The starting design is a 65-residue minibinder whose two helices and connecting loop lie against a uracil-DNA glycosylase-like domain-containing protein from Salisediminibacterium.

Target sequence: MKLYSMNPVVDREPRVLILGSMPGAKSLDAQMYYANPRNHFWPILGSYFDQEIRNFTDSEKLHFAKAHHLALWDVLAECEREGSLDSAIRHETYNPIHRLINDYPSIIKIGCNGTKAYNSLINYQKTNGALSVAIEKLPSTSPVPGKNVLSYKEKENVWHAFLQEAFSAK

Starting binder sequence: EMEELNKIEKAVDSANNEVADWIARYGSEEEDPNASEVTKYMWSLYNSLDVALYLVLRAKREAAQ

Structure prediction before any mutation:
């Protein structure tokens, strides 16, 4: 089955772009970033800004992210997510990430939400050229992290350090 | 009709949560080059169940119209 990603969440002067690889089923159904209740993205963002953001409506969450100079998107525009063990036969296309960076030159840093997003962006650059902004891999906010994975609190600390550094840079 | 679709959704979601919990306990990150073969199968299973969940959610939307 071929899946299509969502439009970016962006306005005004974003400072940080957060990239996932491709939305999960619950996010695609709801047409909302990180909509799976088990996803830690919104709680982690809320705790950074001292807000109970998990109680916000979807519209309020998106407005809050934009008001705090975050842009949200995914690396892949389309993919096949079926259970093939050979990823080389899966059809994947990239979102036009250079276009977004060019349209919003206030973006100084990209945070990749998980290893899949990071690897996908590295592969994107092999085809499309290097991006002119700093790229960091962040521990996935998905509840599927692996055996040697950071606890929720450890992930929160890494994400908060990333946000602190991005917003403190002048 | 809708009640049976709700049961199917719960079954698929529950199965995928179990797969996720297995990977969290015993596996490694998606696309870890050192992942065991079992971990690679479990990631493929996780992704397939996510597609199955999306299909059930779409079927429920069609049934509700």
């Amino acid at each position: 089955m071929k899946l299509y990603s969502m439009n970016p969440v962006v306005d005004r002067e974003p400072r940080v772009l957060i990239l996932g690889s491709m939305p999960g089923a619950k996010s695609l159904d709801a047409q909302m970033y990180y909509a799976n209740p088990r996803n830690h993205f919104w709680p982690i963002l809320g705790s950074y800004f001292d807000q109970e953001i998990r109680n916000f409506t979807d519209s309020e969450k998106l407005h809050f992210a934009k008001a705090h100079h975050l842009a949200l998107w995914d690396v892949l525009a389309e993919c096949e997510r079926e259970g093939s063990l050979d990823s080389a036969i899966r059809h994947e296309t990239y979102n036009p990430i250079h276009r977004l960076i060019n349209d919003y030159p206030s973006i100084i840093k990209i945070g990749c939400n998980g290893t899949k997003a990071y690897n996908s962006l590295i592969n994107y650059q092999k085809t499309n050229g290097a991006l002119s902004v700093a790229i960091e891999k962040l521990p996935s906010t998905s509840p599927v992290p692996g055996k040697n994975v950071l606890s929720y609190k450890e992930k929160e600390n890494v994400w908060h350090a990333f946000l602190q550094e991005a917003f403190s840079a002048k | 009709e809708m009640e049976e679709l709700n049961k199917i959704e719960k079954a698929v979601d529950s199965a995928n949560n179990e797969v996720a919990d297995w990977i969290a306990r015993y596996g490694s990150e998606e696309e870890d080059p050192n992942a065991s073969e079992v971990t690679k199968y479990m990631w493929s299973l996780y992704n397939s169940l996510d597609v199955a969940l999306y299909l059930v959610l779409r079927a429920k939307r069609e049934a509700a119209q």

The binder's first helix pairs Asp13 and Asp21 with the target's Lys26 and Arg38, and rests against a target loop at Val144 and Pro145. The binder's acidic connecting loop meets the target helix bearing Thr115, Lys116 and Asn119. Its second helix covers the target's Met1, Leu3 and Ala25, with salt bridges to Arg81 and Asp29. All structures and shifts in binding described here are computed, and none has been checked by experiment. Each round alters the parent sequence, the best design up to that point.

Round 1 combines Ala24→Gly in the first helix with Glu29→Asp in the loop. Ala24 packs against the target's Pro145, and Glu29 hydrogen-bonds to its Thr115. The pair is predicted to impair binding severely, and the model cannot place the variant with any certainty. Glycine may loosen the helix and aspartate may fall short of the threonine, but this round cannot separate the two effects.

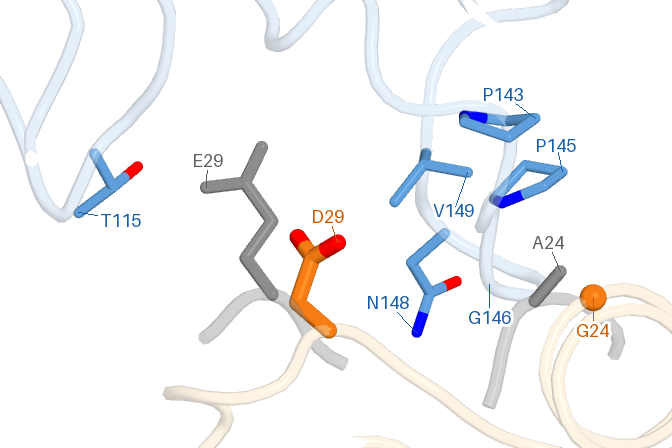
Ala24→Gly and Glu29→Asp near the target's Thr115 and Pro145, with old side chains in gray, new ones in orange and target residues in blue. Dashes in these pictures mark polar contacts in a single prediction; the discussion ignores those that don't recur across predictions.

Round 2 makes Ala24→Pro alone, again replacing the methyl group that meets the target's Pro145. By the model, this variant is far less likely to bind, and no reliable bound arrangement emerges. Proline lacks an amide hydrogen and constrains the backbone, so it probably distorts the helix where it approaches the target loop.

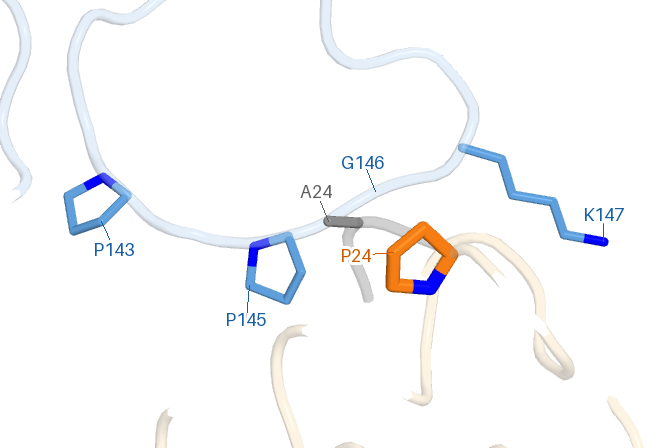
Ala24→Pro beside the target's Pro143, Pro145, Gly146 and Lys147.

Round 3 tries Asn16→Lys, at a first-helix position with no lasting contact to the target. The change is predicted to be helpful and enters the parent sequence. The lysine only grazes the target's Asn36, which hardly explains the gain. Lysine generally suits a helix better than asparagine does, so the benefit may arise within the binder.

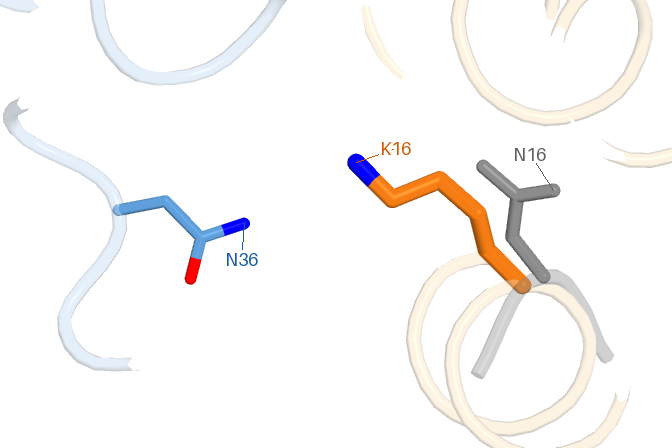
Asn16→Lys with the target's Asn36.

Round 4 takes Glu29→Asp by itself. The glutamate both leans on the target's Thr115 and hydrogen-bonds to it. Shortening it is expected to reduce affinity. The aspartate loses Thr115 and merely brushes the target's Gly146 and Lys147. Since the charge is the same, reach appears to be what counts here.

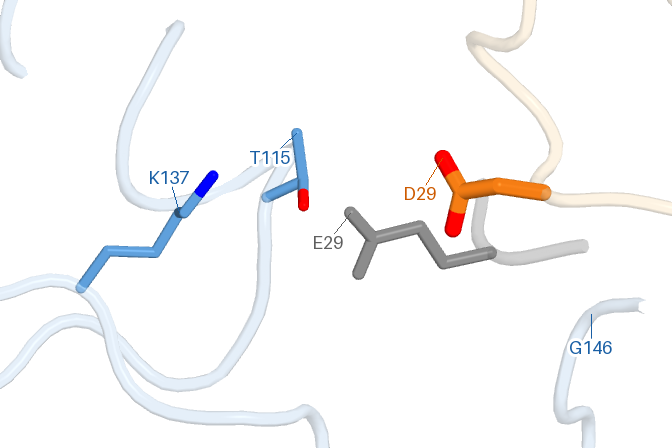
Glu29→Asp with the target's Thr115, Lys137 and Gly146.

In round 5, the change is Asp50→Trp in the second helix. The aspartate nestles against the target's Gly24 and Ala25, hydrogen-bonds to the Ala25 backbone and forms a salt bridge with Arg81. The replacement is computed to be highly unfavorable, leaving no dependable model of the complex. A large indole probably cannot fit so near the target's main chain, and it cannot accept a hydrogen bond as the carboxylate does.

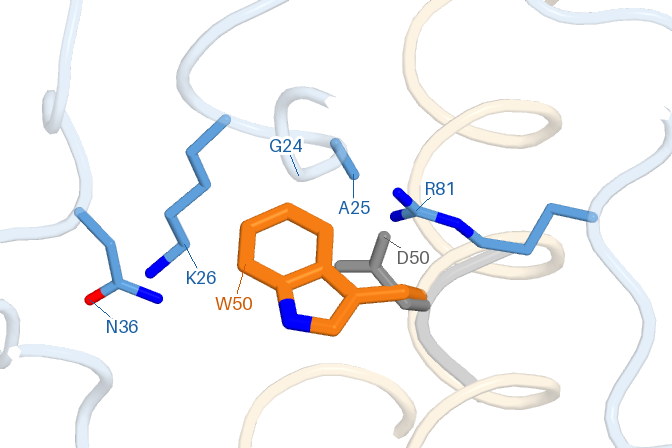
Asp50→Trp, with the variant overlaid on the earlier design's pose, near the target's Gly24, Ala25, Lys26 and Arg81.

Round 6 joins Asn17→Ser with Leu53→Met. Asn17 lies against the target's Arg38, and Leu53 against its Ala25 and Lys26. Together the changes are predicted to be very harmful. Ser17 hydrogen-bonds to Arg38, but the binder's Asp21 loses its salt bridge to that arginine, and Met53 touches Ala25 without Lys26. Either loss could matter, and the new hydrogen bond does not appear to compensate.

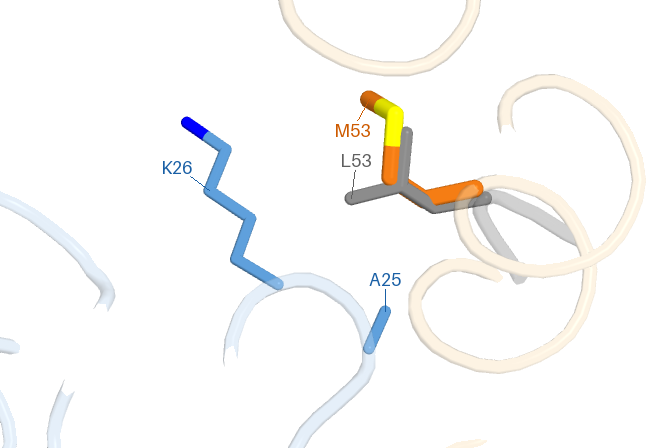
Leu53→Met against the target's Ala25 and Lys26.

Round 7 introduces Arg61→Met near the end of the second helix, where the arginine forms a salt bridge with the target's Asp29 and a hydrogen bond to its backbone. The model makes this variant less likely to bind. Methionine scarcely reaches Asp29. It offers length without charge or hydrogen-bond donors, which suggests that the polar tip of arginine is the useful part.

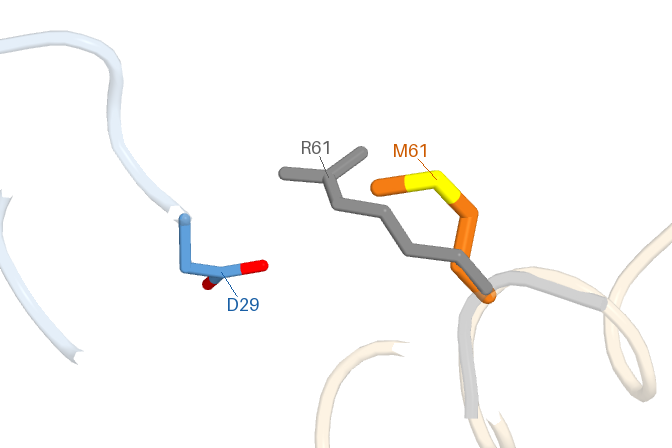
Arg61→Met opposite the target's Asp29.

Round 8 tests Ala24→Ile. In the current parent sequence, the alanine contacts the target's Val144 and Pro145 and shares a main-chain hydrogen bond with Lys147. Isoleucine is predicted to impair binding. It keeps Pro145 but gives up the other interactions. A branched side chain may disturb the close fit of helix and loop, so added hydrophobic surface need not mean better packing.

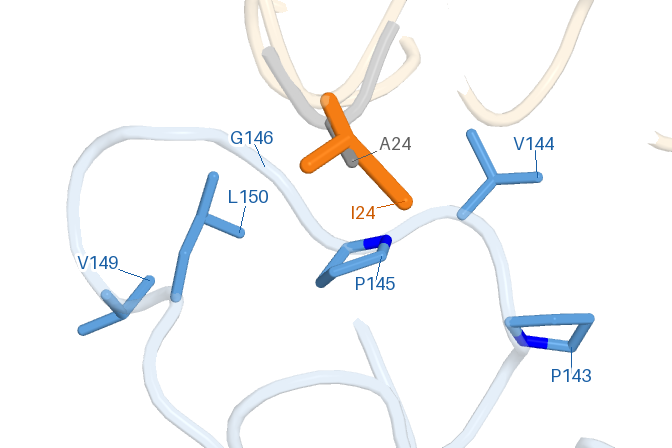
Ala24→Ile beside the target's Pro143, Val144, Pro145 and Gly146.

Round 9 reverses a loop charge with Glu31→Arg. The glutamate runs along the target's Lys116 and hydrogen-bonds to its Asn119. The reversal is computed to be unfavorable, and the arginine finds no stable partner on the target. Repulsion from Lys116 is a plausible cause, together with loss of the hydrogen bond.

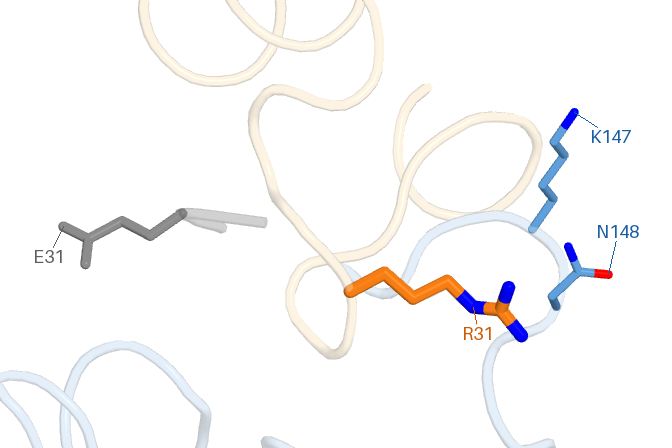
Glu31→Arg, with the old binder overlaid on the new pose, near the target's Lys147 and Asn148.

Round 10 makes Val51→Leu, at a second-helix residue resting on the target's Arg81. This change is expected to enhance affinity and is carried forward alongside Lys16. Leucine keeps Arg81 and extends to the target's Glu82, although the binder's Asp50 loses its salt bridge with Arg81. Longer reach and a better helix-forming tendency may outweigh that loss, and the salt bridge seems dispensable.

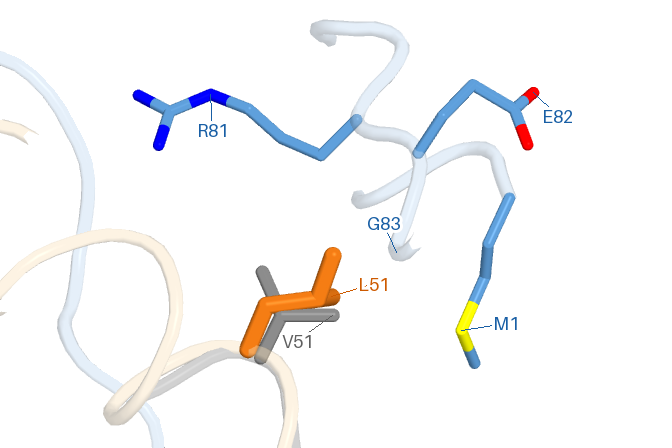
Val51→Leu with the target's Met1, Arg81, Glu82 and Gly83.

Round 11 brings Gly27→Ser to the start of the loop, where the glycine makes only glancing contact with the target's Asn148. A large drop in affinity is predicted. Serine sits just within reach of the target's Gly146 and Lys147, and such faint contacts do not account for the result. Glycine can adopt backbone angles that are costly for other residues, and the turn out of the helix may require them.

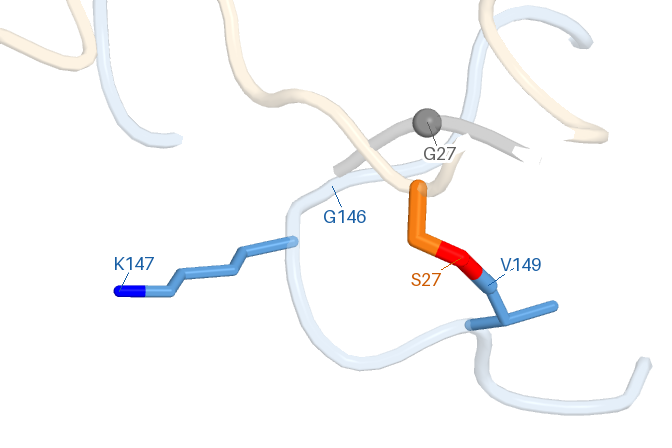
Gly27→Ser near the target's Gly146, Lys147 and Val149.

Round 12 pairs Asp21→Tyr with Leu53→Val. Asp21 forms the salt bridge to the target's Arg38, while Leu53 spans its Ala25 and Lys26. The combination is computed to be strongly unfavorable. Tyrosine makes no persistent contact, valine retains only Ala25, and the binder's Asp50 comes away from the target's Gly24. As in round 6, the Arg38 salt bridge and the Lys26 packing vanish together, so their contributions remain entangled.

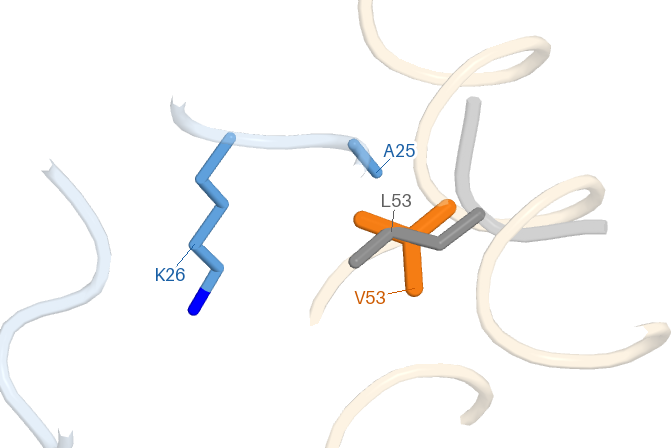
Leu53→Val against the target's Ala25 and Lys26.

Round 13 applies Asn17→Val to the residue lying along the target's Arg38. The change is predicted to be harmful. Valine also contacts Arg38, so the contacts offer no clear explanation. The asparagine amide may suit this charged neighborhood in both shape and polarity.

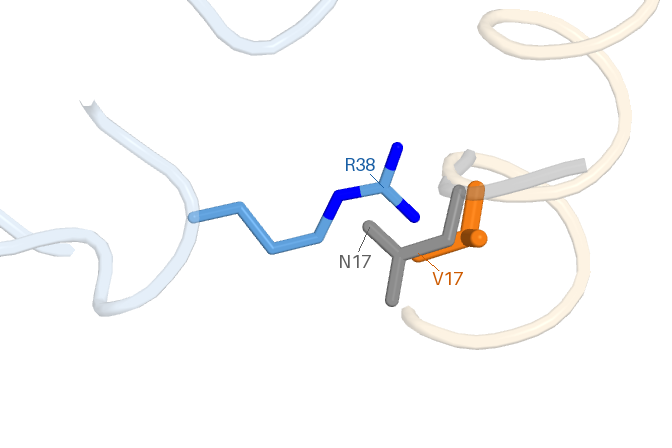
Asn17→Val beside the target's Arg38.

Round 14 makes Leu51→Trp, enlarging the side chain that covers the target's Arg81 and Glu82. By the model, the variant is less likely to bind. Tryptophan keeps Arg81 and trades Glu82 for the target's Met1 and Leu3. Since leucine outperforms both valine and tryptophan, the site seems to prefer a medium-sized aliphatic group.

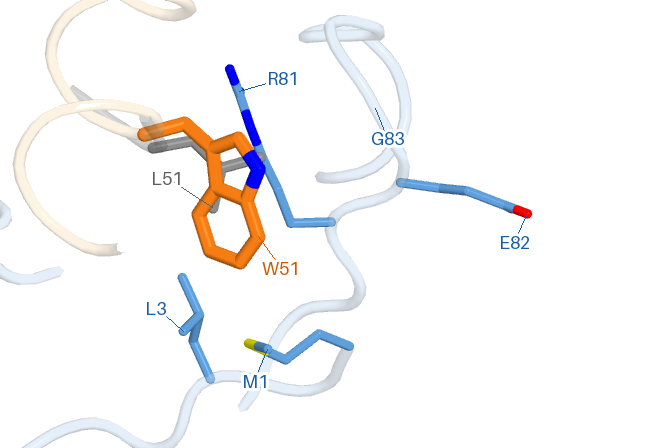
Leu51→Trp among the target's Met1, Leu3, Arg81 and Glu82.

Round 15 examines Ala24→Val, where the alanine sits against the target's Val144 and Pro145. The change is expected to reduce affinity sharply. Valine preserves both contacts, but the binder's Glu30 parts from the target's Lys116, hinting at a displaced loop. Size alone cannot be the reason, because the larger isoleucine was predicted to cost less. Every replacement tried here is a poorer helix former than alanine, so local backbone geometry may be the common factor.

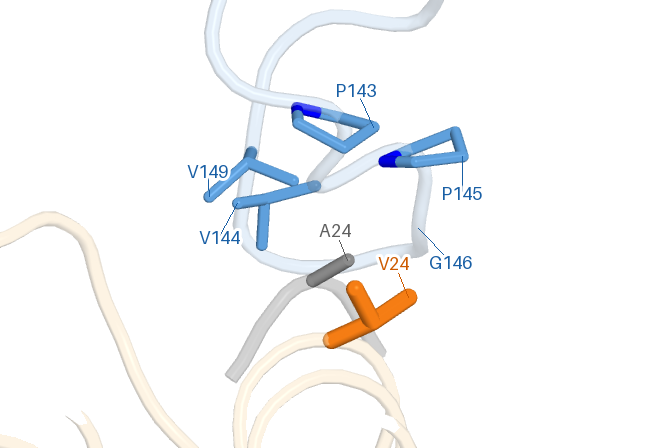
Ala24→Val beside the target's Pro143, Val144, Pro145 and Gly146.

Round 16 combines Asp21→Asn and Arg61→Glu. Asp21 is salt-bridged to the target's Arg38, and Arg61 engages both the side chain and the backbone of its Asp29. The two changes together are predicted to impair binding. Asn21 still hydrogen-bonds to Arg38 but without the charge pairing, while Glu61 puts a negative charge next to Asp29. Both plausibly contribute, and round 7 independently supports a need for arginine at 61.

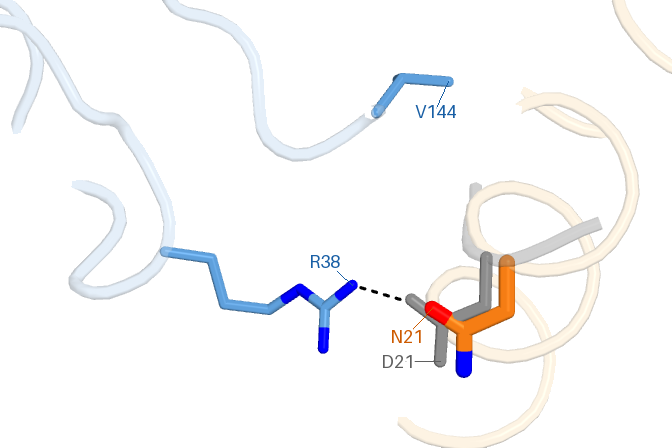
Asp21→Asn with the target's Arg38 and Val144.

Round 17 makes Tyr41→Arg and Leu55→Ile, both in the second helix. Tyr41 has no consistent target contact in the parent sequence, and Leu55 lies on the target's Met1. The pair is predicted to improve binding, and both changes are kept. Arg41 likewise stays clear of the target and Ile55 still meets Met1, so the contacts leave the gain unexplained and neither change can be credited alone.

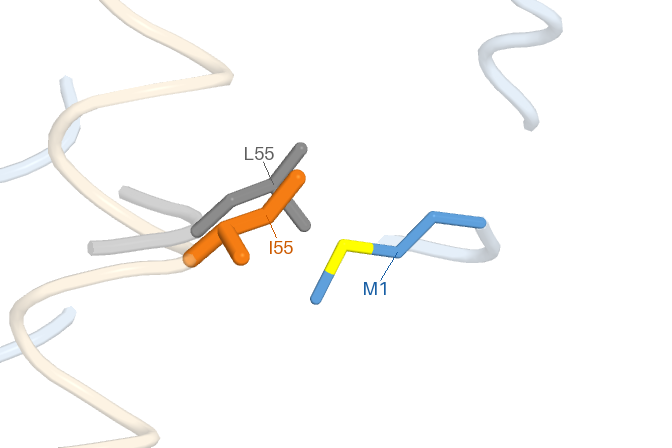
Leu55→Ile against the target's Met1.

The best design overall carries Asn16→Lys, Tyr41→Arg, Val51→Leu and Leu55→Ile. It is predicted to bind far better than the starting design, and its interface is modelled with confidence.

Final binder sequence: EMEELNKIEKAVDSAKNEVADWIARYGSEEEDPNASEVTKRMWSLYNSLDLALYIVLRAKREAAQ

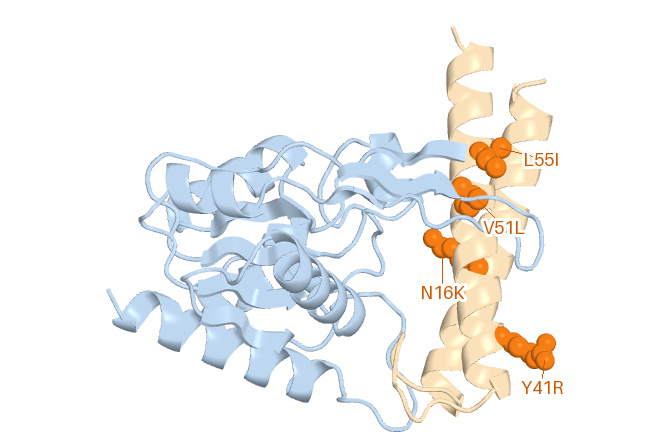
The whole final complex, with the target in pale blue, the binder in pale orange and side chains that differ from the start as orange spheres.

For this target, the predictions favor a hydrophobic second helix bordered by well-matched polar groups. The binder's Leu51, Leu53, Tyr54, Ile55 and Leu57 cover the surface formed by the target's Met1, Leu3, Ala25, Lys26, Leu28 and Arg81, though Tyr54 and Leu57 were never varied. Position 51 does best with leucine, and position 50 with the compact aspartate that bonds to the target's Ala25 backbone.

Around that patch, the model favors the binder's Arg61 opposite the target's Asp29, a full-length Glu29 reaching Thr115, and Glu31 beside Lys116 and Asn119. Asn17 is preferred next to the target's Arg38. Keeping Asp21 and Leu53 also looks prudent, although both were altered only in combination. At the end of the first helix, the predictions favor Ala24 and Gly27, with Lys16 helping from the margin. They weigh against proline or branched residues at 24, serine at 27, tryptophan at 50 or 51, a shorter acid at 29, and any charge placed beside a like charge on the target.